Interviewer: The target is a bacterial HigA family addiction module antidote protein: MLDNIHPGEVLMEEFLQAYGISQNRLGREIGMSPRAINEIVHGKRSITANSALRIAKFFGTSPEFWLNLQTSYDLEEAAKTVDLKGIKAVLAGGAGGINALEVREKDPGYASKSGAKDLKRRGKI

The starting nanobody, numbered sequentially along its chain, is: DVQLQASGGGSVQAGGSLRLSCVASQNLSSSFVLGWYRQVPGSQRERVALIIEENTDYAGSVEGRFTISRDNAKNSIYLQMNNLKPEDSAVYYCRALHNRYYWGQGTQVTVSS

Folding the sequences together gives this model.
Amino acid sequence: MLDNIHPGEVLMEEFLQAYGISQNRLGREIGMSPRAINEIVHGKRSITANSALRIAKFFGTSPEFWLNLQTSYDLEEAAKTVDLKGIKAVLAGGAGGINALEVREKDPGYASKSGAKDLKRRGKI
Amino acid sequence: DVQLQASGGGSVQAGGSLRLSCVASQNLSSSFVLGWYRQVPGSQRERVALIIEENTDYAGSVEGRFTISRDNAKNSIYLQMNNLKPEDSAVYYCRALHNRYYWGQGTQVTVSS
Repeated sequence: MLDNIHPGEVLMEEFLQAYGISQNRLGREIGMSPRAINEIVHGKRSITANSALRIAKFFGTSPEFWLNLQTSYDLEEAAKTVDLKGIKAVLAGGAGGINALEVREKDPGYASKSGAKDLKRRGKI
Repeated sequence: DVQLQASGGGSVQAGGSLRLSCVASQNLSSSFVLGWYRQVPGSQRERVALIIEENTDYAGSVEGRFTISRDNAKNSIYLQMNNLKPEDSAVYYCRALHNRYYWGQGTQVTVSS
């Protein structure tokens, strides 16, 4: 029993089955192979920007609907195994480092004698 | 995890109206799919109404009579049911998709002829 919903399950249940559209018909309508669609539906293939644009056009959703579902799935799956303990956040309050994507290159040396409070007050990095 | 609490069911004469409410424990603005389903004993749950992004969709049997809506400020989903018929009698469930599907407890709707 899957705890985490792959966007392929949403595609199958909420769209294909609900509207009686076969995987083969979807493939013809959006220019994707039946194998690629089958792999998405069974959670073996990720939705990409390319496939999200195609699926979204056909069903009248945004492409972001599909990409955000995929991102939610991928983050939850990765969180089960990725080891983040050795990663130190640069921004105050960051726990996993994900929120600090753009600050790795800053050099805190001149402002970091011993006061962490001073770093926060000086706008740090 | 999302917890959903459905309410508003009851008994009504055919032609009447009811409004179902479903309150969520988390912000509904991040939900991918919101919906109402119903189930008659011995049958599978059937989809009644759905919200995906700004679009709504309805089962043919309720089109024009039922309206699904959301109020993100109150973390609530509603189902306005007008011109009710005896065949609308069922247990109604709300559902939300976040990282998985979450179901509310059922609320009974009974429509007398």

Designer: All the structures and effects here are computed predictions, with nothing measured.

Interviewer: Is the E53→R candidate a poorer binder than the starting baseline?

Designer: Yes, it is predicted to be much poorer. In CDR2, E53 hydrogen-bonds to target S62, including its backbone, and packs against S62 and F65. Arginine, longer and oppositely charged, meets target N4, S72 and E76 in a different pose. Its salt bridge to E76 apparently cannot replace the original anchor.

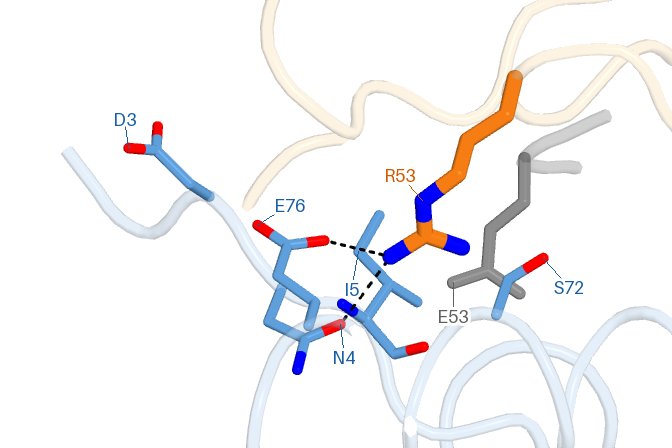
E53→R near target N4, S72 and E76, with the old binder overlaid on the new pose (old side chain gray, new orange, target residues blue). These views use one predicted model apiece and draw its polar contacts as dashes; the description keeps to bonds found in a majority of the models.

Interviewer: Does F32→T leave binding unchanged?

Designer: No, predicted binding goes down. This CDR1 ring lies against target F65, N68, L69 and S72, while the small threonine reaches only F65. Binder N99 also loses its hydrogen bonds to target I5 and E76, so the cost may extend beyond the lost packing.

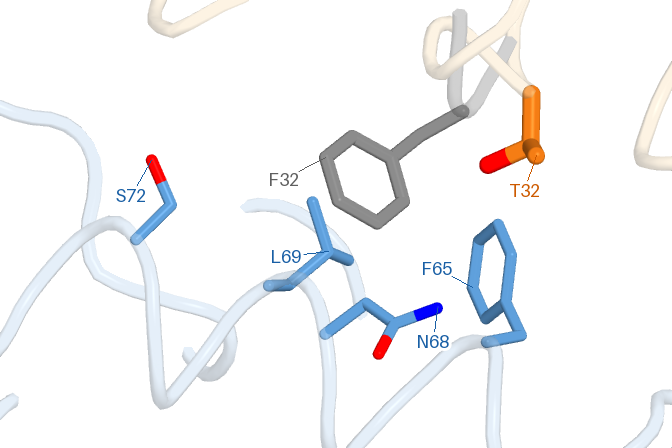
F32→T beside target F65, N68, L69 and S72.

Interviewer: Is L97→H likely to hurt the interaction?

Designer: Yes, the prediction says it does. In CDR3, L97 packs on the target's hydrophobic I5 and V10. Histidine keeps V10 and hydrogen-bonds to target E14, but leaves I5 as the pose shifts. A nonpolar side chain seems the better match.

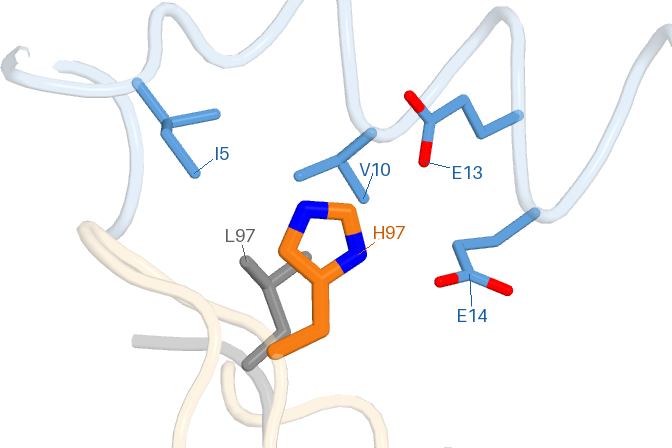
L97→H with target I5, V10 and E14, the old binder overlaid on the new pose.

Interviewer: Does N99→H bind more tightly than the baseline?

Designer: No, less tightly in the model. Both versions of this CDR3 residue make a backbone hydrogen bond with target I5. Histidine, however, trades asparagine's hydrogen bond to target E76 for one to S72, which appears to be a poor exchange.

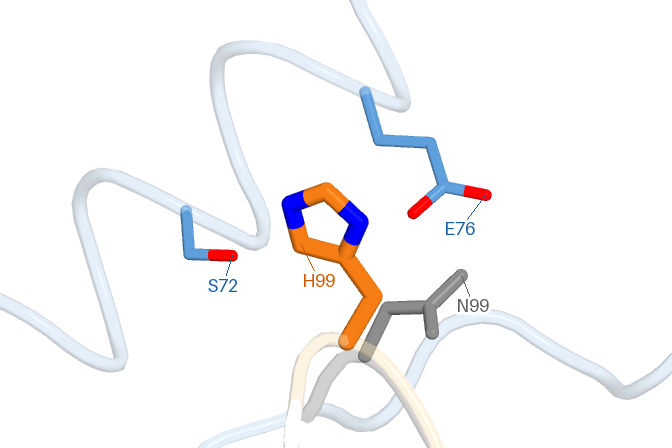
N99→H near target S72 and E76, the old binder overlaid on the new pose.

Interviewer: What about N99→Q? Is it worth making?

Designer: Probably not; binding is predicted to fall sharply. Glutamine offers the same amide one carbon farther out, yet loses both hydrogen bonds and only grazes target I5. That suggests reach matters here as much as chemistry.

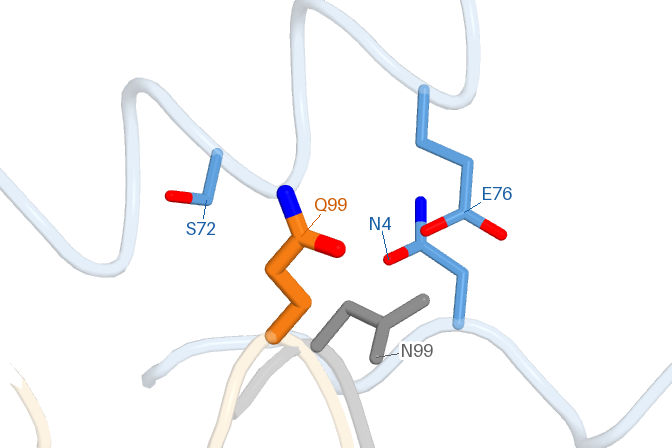
N99→Q with target N4, S72 and E76.

Interviewer: Is binding impaired by R95→Y/R100→K?

Designer: Yes, severely, by prediction. In CDR3, tyrosine replaces R95's salt bridge to target E14 with a hydrogen bond and packing, while lysine keeps R100's bridge to target E76. The pose shifts, and binder N99 loses its bonds to target I5 and E76. This pair cannot tell us which substitution is responsible.

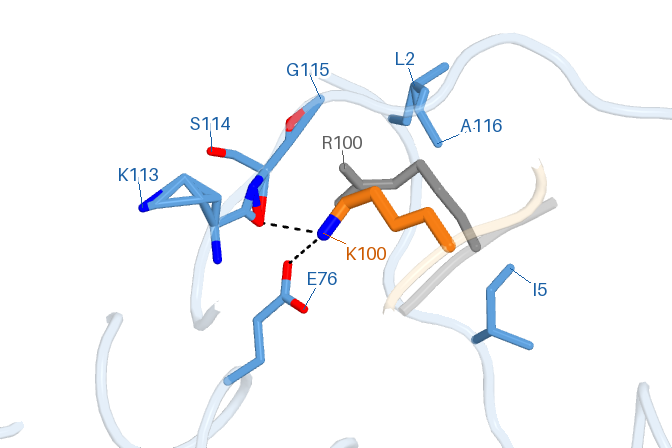
R100→K near target L2, I5 and E76, the old binder overlaid on the new pose.

Interviewer: Is V33→L/Y101→D a poorer binder than the baseline?

Designer: Yes, it is modelled as poorer. CDR1 position 33 moves its packing from target F65 to E14. In CDR3, aspartate still touches target I5 but loses tyrosine's hydrogen bond to E14, and brings negative charge near an acidic helix. Binder N99's backbone bond also goes. Either substitution could contribute.

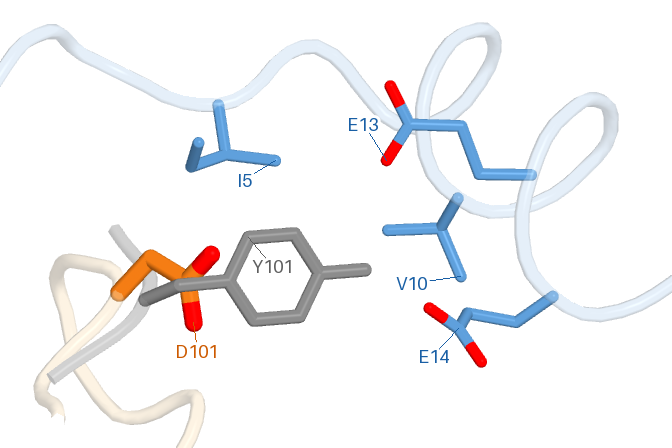
Y101→D with target I5, V10, E13 and E14.

Interviewer: Does S31→R leave binding as it is?

Designer: No, computed binding goes up. Serine at this CDR1 position has no consistent contact, whereas arginine is long enough to pack on target N68. Binder H98 also gains packing on N68 and a hydrogen bond to target S72, so the benefit may be partly indirect. This becomes the baseline.

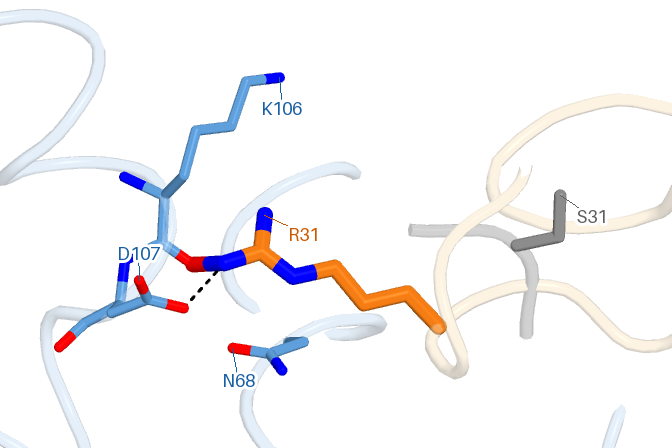
S31→R near target N68, the old binder overlaid on the new pose.

Interviewer: Is R100→K alone likely to hurt this baseline?

Designer: Yes, it is expected to hurt a great deal. R100 forms a salt bridge with target E76. Lysine keeps the positive charge, but the model cannot place this candidate reliably, so there are no trustworthy contacts to explain the drop.

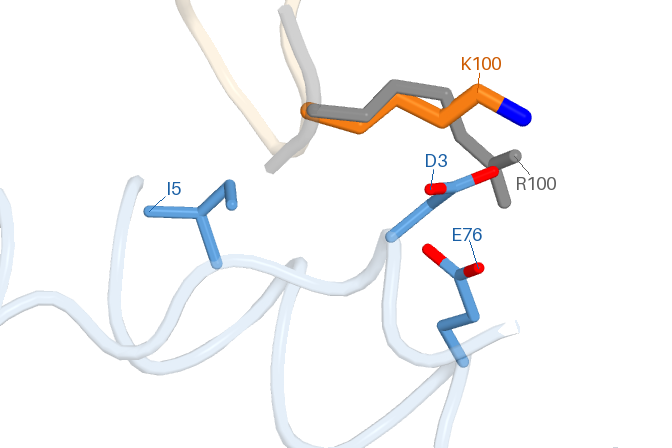
R100→K with target D3, I5 and E76, the candidate overlaid on the earlier pose.

Interviewer: Does V33→I/D57→S bind more tightly?

Designer: Yes, tighter binding is predicted. Isoleucine keeps valine's packing on target F65 and also reaches E14, whereas leucine in the earlier pair gives up F65. In CDR2, aspartate packs on target Y19, which serine merely brushes. Binder E53 adds packing on target S62. Neither substitution can take sole credit, and both enter the baseline.

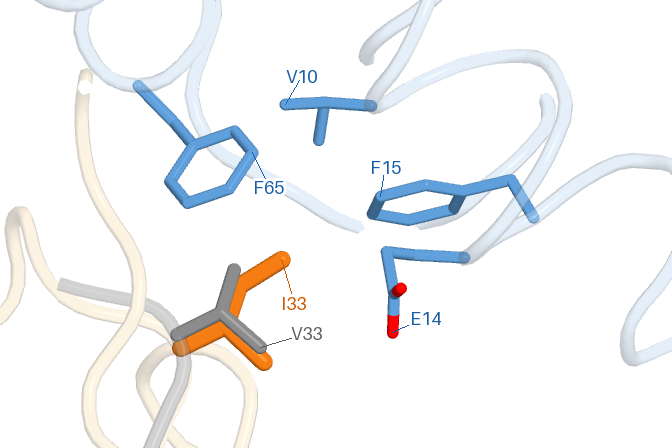
V33→I among target V10, E14, F15 and F65.

Interviewer: Is I52→N worth making?

Designer: Probably not; a large fall in binding is predicted. In CDR2, I52 rests against the target's F15 and F65 rings. A polar amide plausibly suits that greasy patch badly, though the candidate has no dependable pose in which to check this.

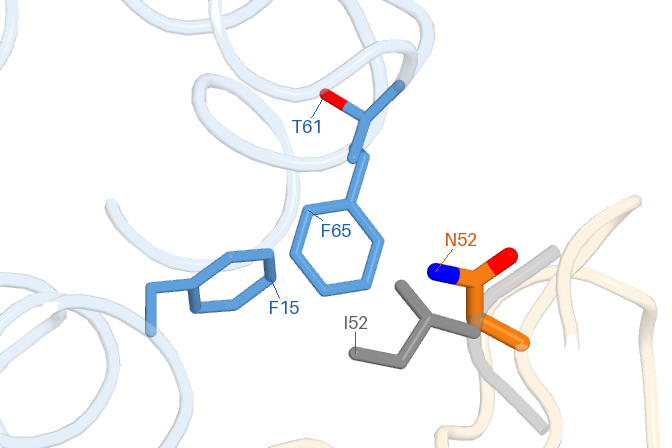
I52→N near target F15 and F65, the candidate overlaid on the earlier pose.

Interviewer: Does S57→F impair binding?

Designer: Yes, in the prediction it does. Serine is only just in touch with target Y19, and although phenylalanine could in principle stack there, it finds no lasting contact. The contacts say little more about why it fares worse.

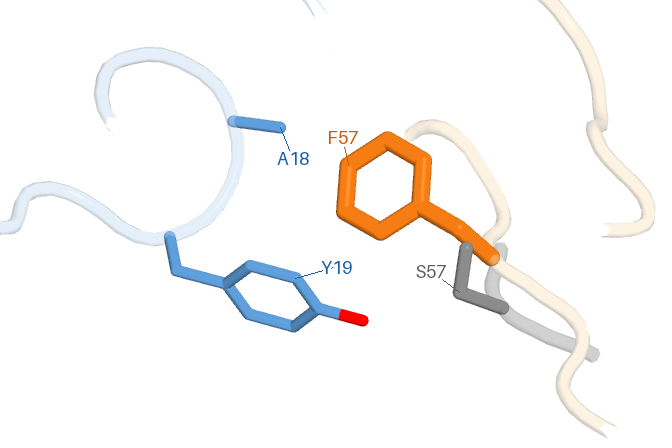
S57→F beside target A18 and Y19.

Interviewer: With the current baseline, does R100→K make a poorer binder?

Designer: No, a better one is predicted, and it becomes the baseline. Arginine here hydrogen-bonds to the backbone of target L2 and D3. Lysine packs on L2 instead and keeps the E76 salt bridge. Binder N99 gains a hydrogen bond to target N4, while binder R31 leaves target N68. The same substitution fares badly before V33→I/D57→S, so its effect seems to depend on the surrounding sequence.

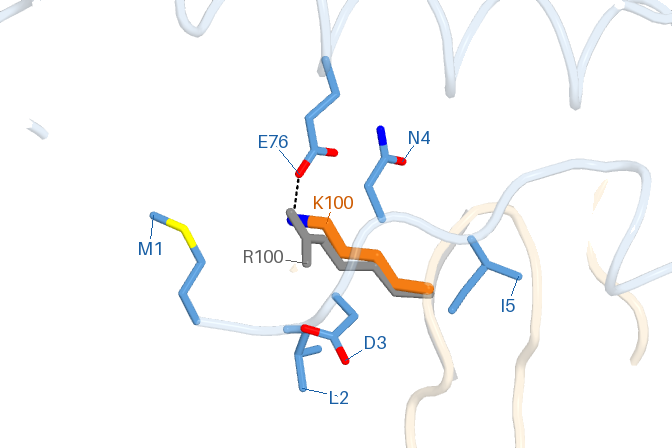
R100→K with target L2, D3, N4 and E76.

Interviewer: Is binding unchanged by N99→R?

Designer: No, it drops steeply in the model. Asparagine now hydrogen-bonds to target N4, E76 and the I5 backbone, and packs on S72. Arginine holds none of these, and the binder sits differently. As with histidine and glutamine, a larger side chain seems unable to reproduce asparagine's fit.

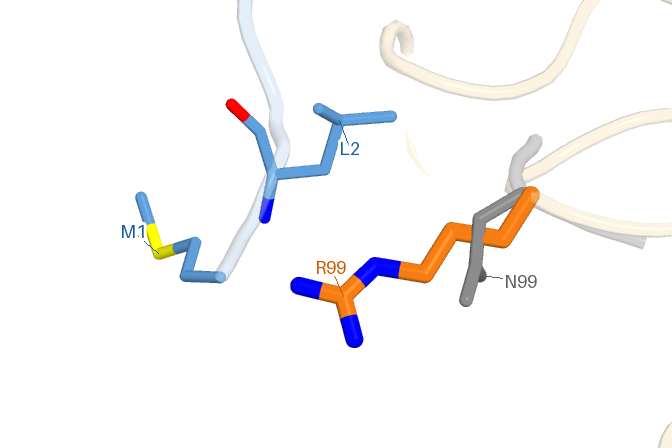
N99→R near target M1 and L2, the old binder overlaid on the new pose.

Interviewer: Is S30→N likely to hurt the interaction?

Designer: No, the predicted interaction stays about the same. Serine and asparagine alike only skim target F65 from this CDR1 position, so there is little to gain or lose. The baseline keeps serine.

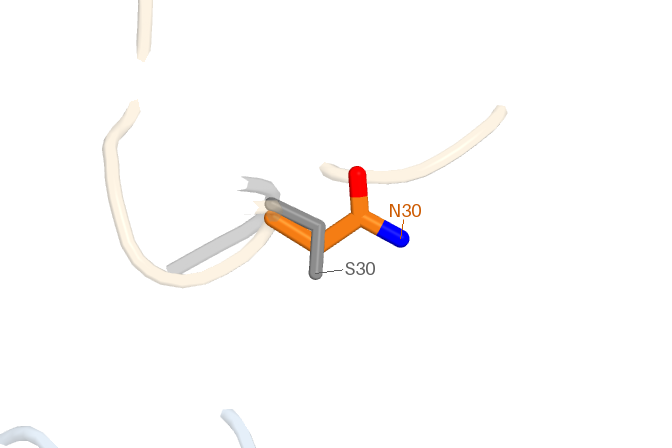
S30→N, with no target residue close enough to draw.

Interviewer: Does S30→R bind more tightly than the baseline?

Designer: No, about as tightly, by prediction. Even a long, charged side chain makes only glancing contact with target F65, which suggests this position lies at the rim of the interface. Serine stays.

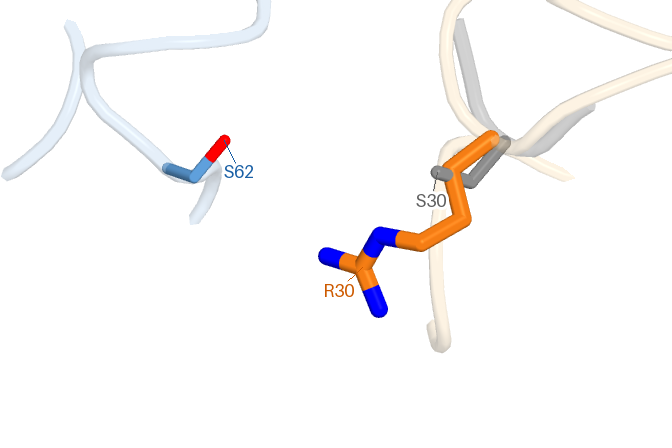
S30→R near target S62.

Interviewer: And is Y102→R worth making?

Designer: Probably not; predicted binding falls a long way. This CDR3 tyrosine packs on target L2, and arginine finds no stable partner. The pose shifts, and binder E53 loses its packing on target T61 and S62. The ring may help seat the whole nanobody.

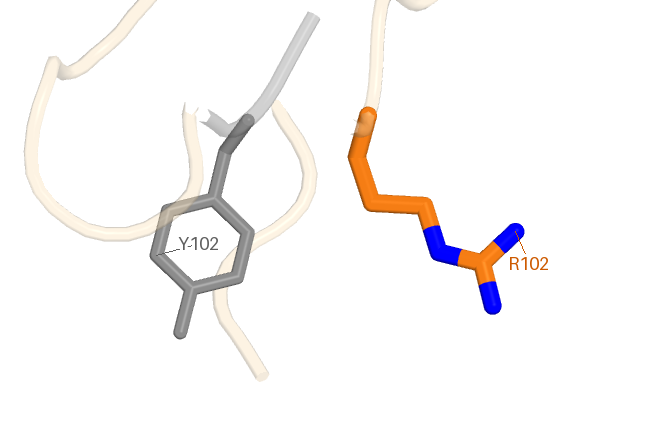
Y102→R, the old binder overlaid on the new pose, with no target residue close enough to draw.

Interviewer: Which design is best overall?

Designer: The one carrying S31→R/V33→I/D57→S/R100→K, predicted to bind far better than the start, with a confidently modelled interface: DVQLQASGGGSVQAGGSLRLSCVASQNLSSRFILGWYRQVPGSQRERVALIIEENTSYAGSVEGRFTISRDNAKNSIYLQMNNLKPEDSAVYYCRALHNKYYWGQGTQVTVSS

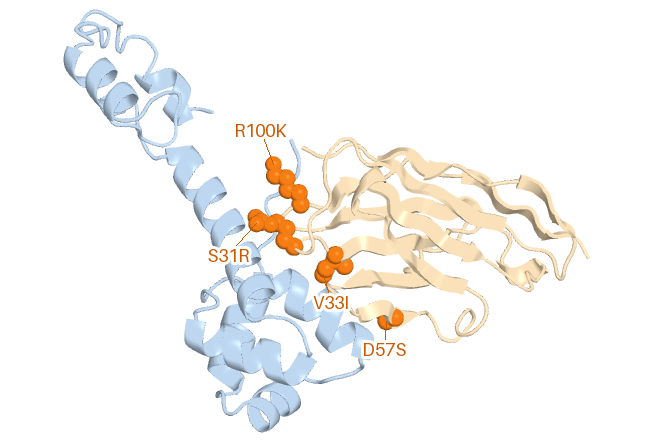
The final complex, with the target pale blue, the binder pale orange and side chains that differ from the start as orange spheres.

Interviewer: What does this target want from a binder?

Designer: The predictions favor hydrophobic packing flanked by well-placed polar groups. Binder I33 and I52 cover target F65, with I52 also on F15. They favor aromatic F32 over threonine, leucine over histidine at 97, and tyrosine at 102 against target L2.

Among polar contacts, they favor binder E53 at target S62 and the compact N99 linking target N4, I5 and E76. Positive charges meet the target's acids: framework R47 and CDR3 R95 pair with E14, and position 100 with E76, where the choice of lysine or arginine depends on context. Binder N55, H98 and Y101 add hydrogen bonds to target G60, S72 and E9. Arginine is favored at binder position 31, though its direct contact does not persist, and position 30 tolerates both changes tried.

They argue against enlarging binder N99, reversing the charge at 53, putting a polar residue at 52, adding a bulky ring at 57, or giving up the rings at 32 and 102.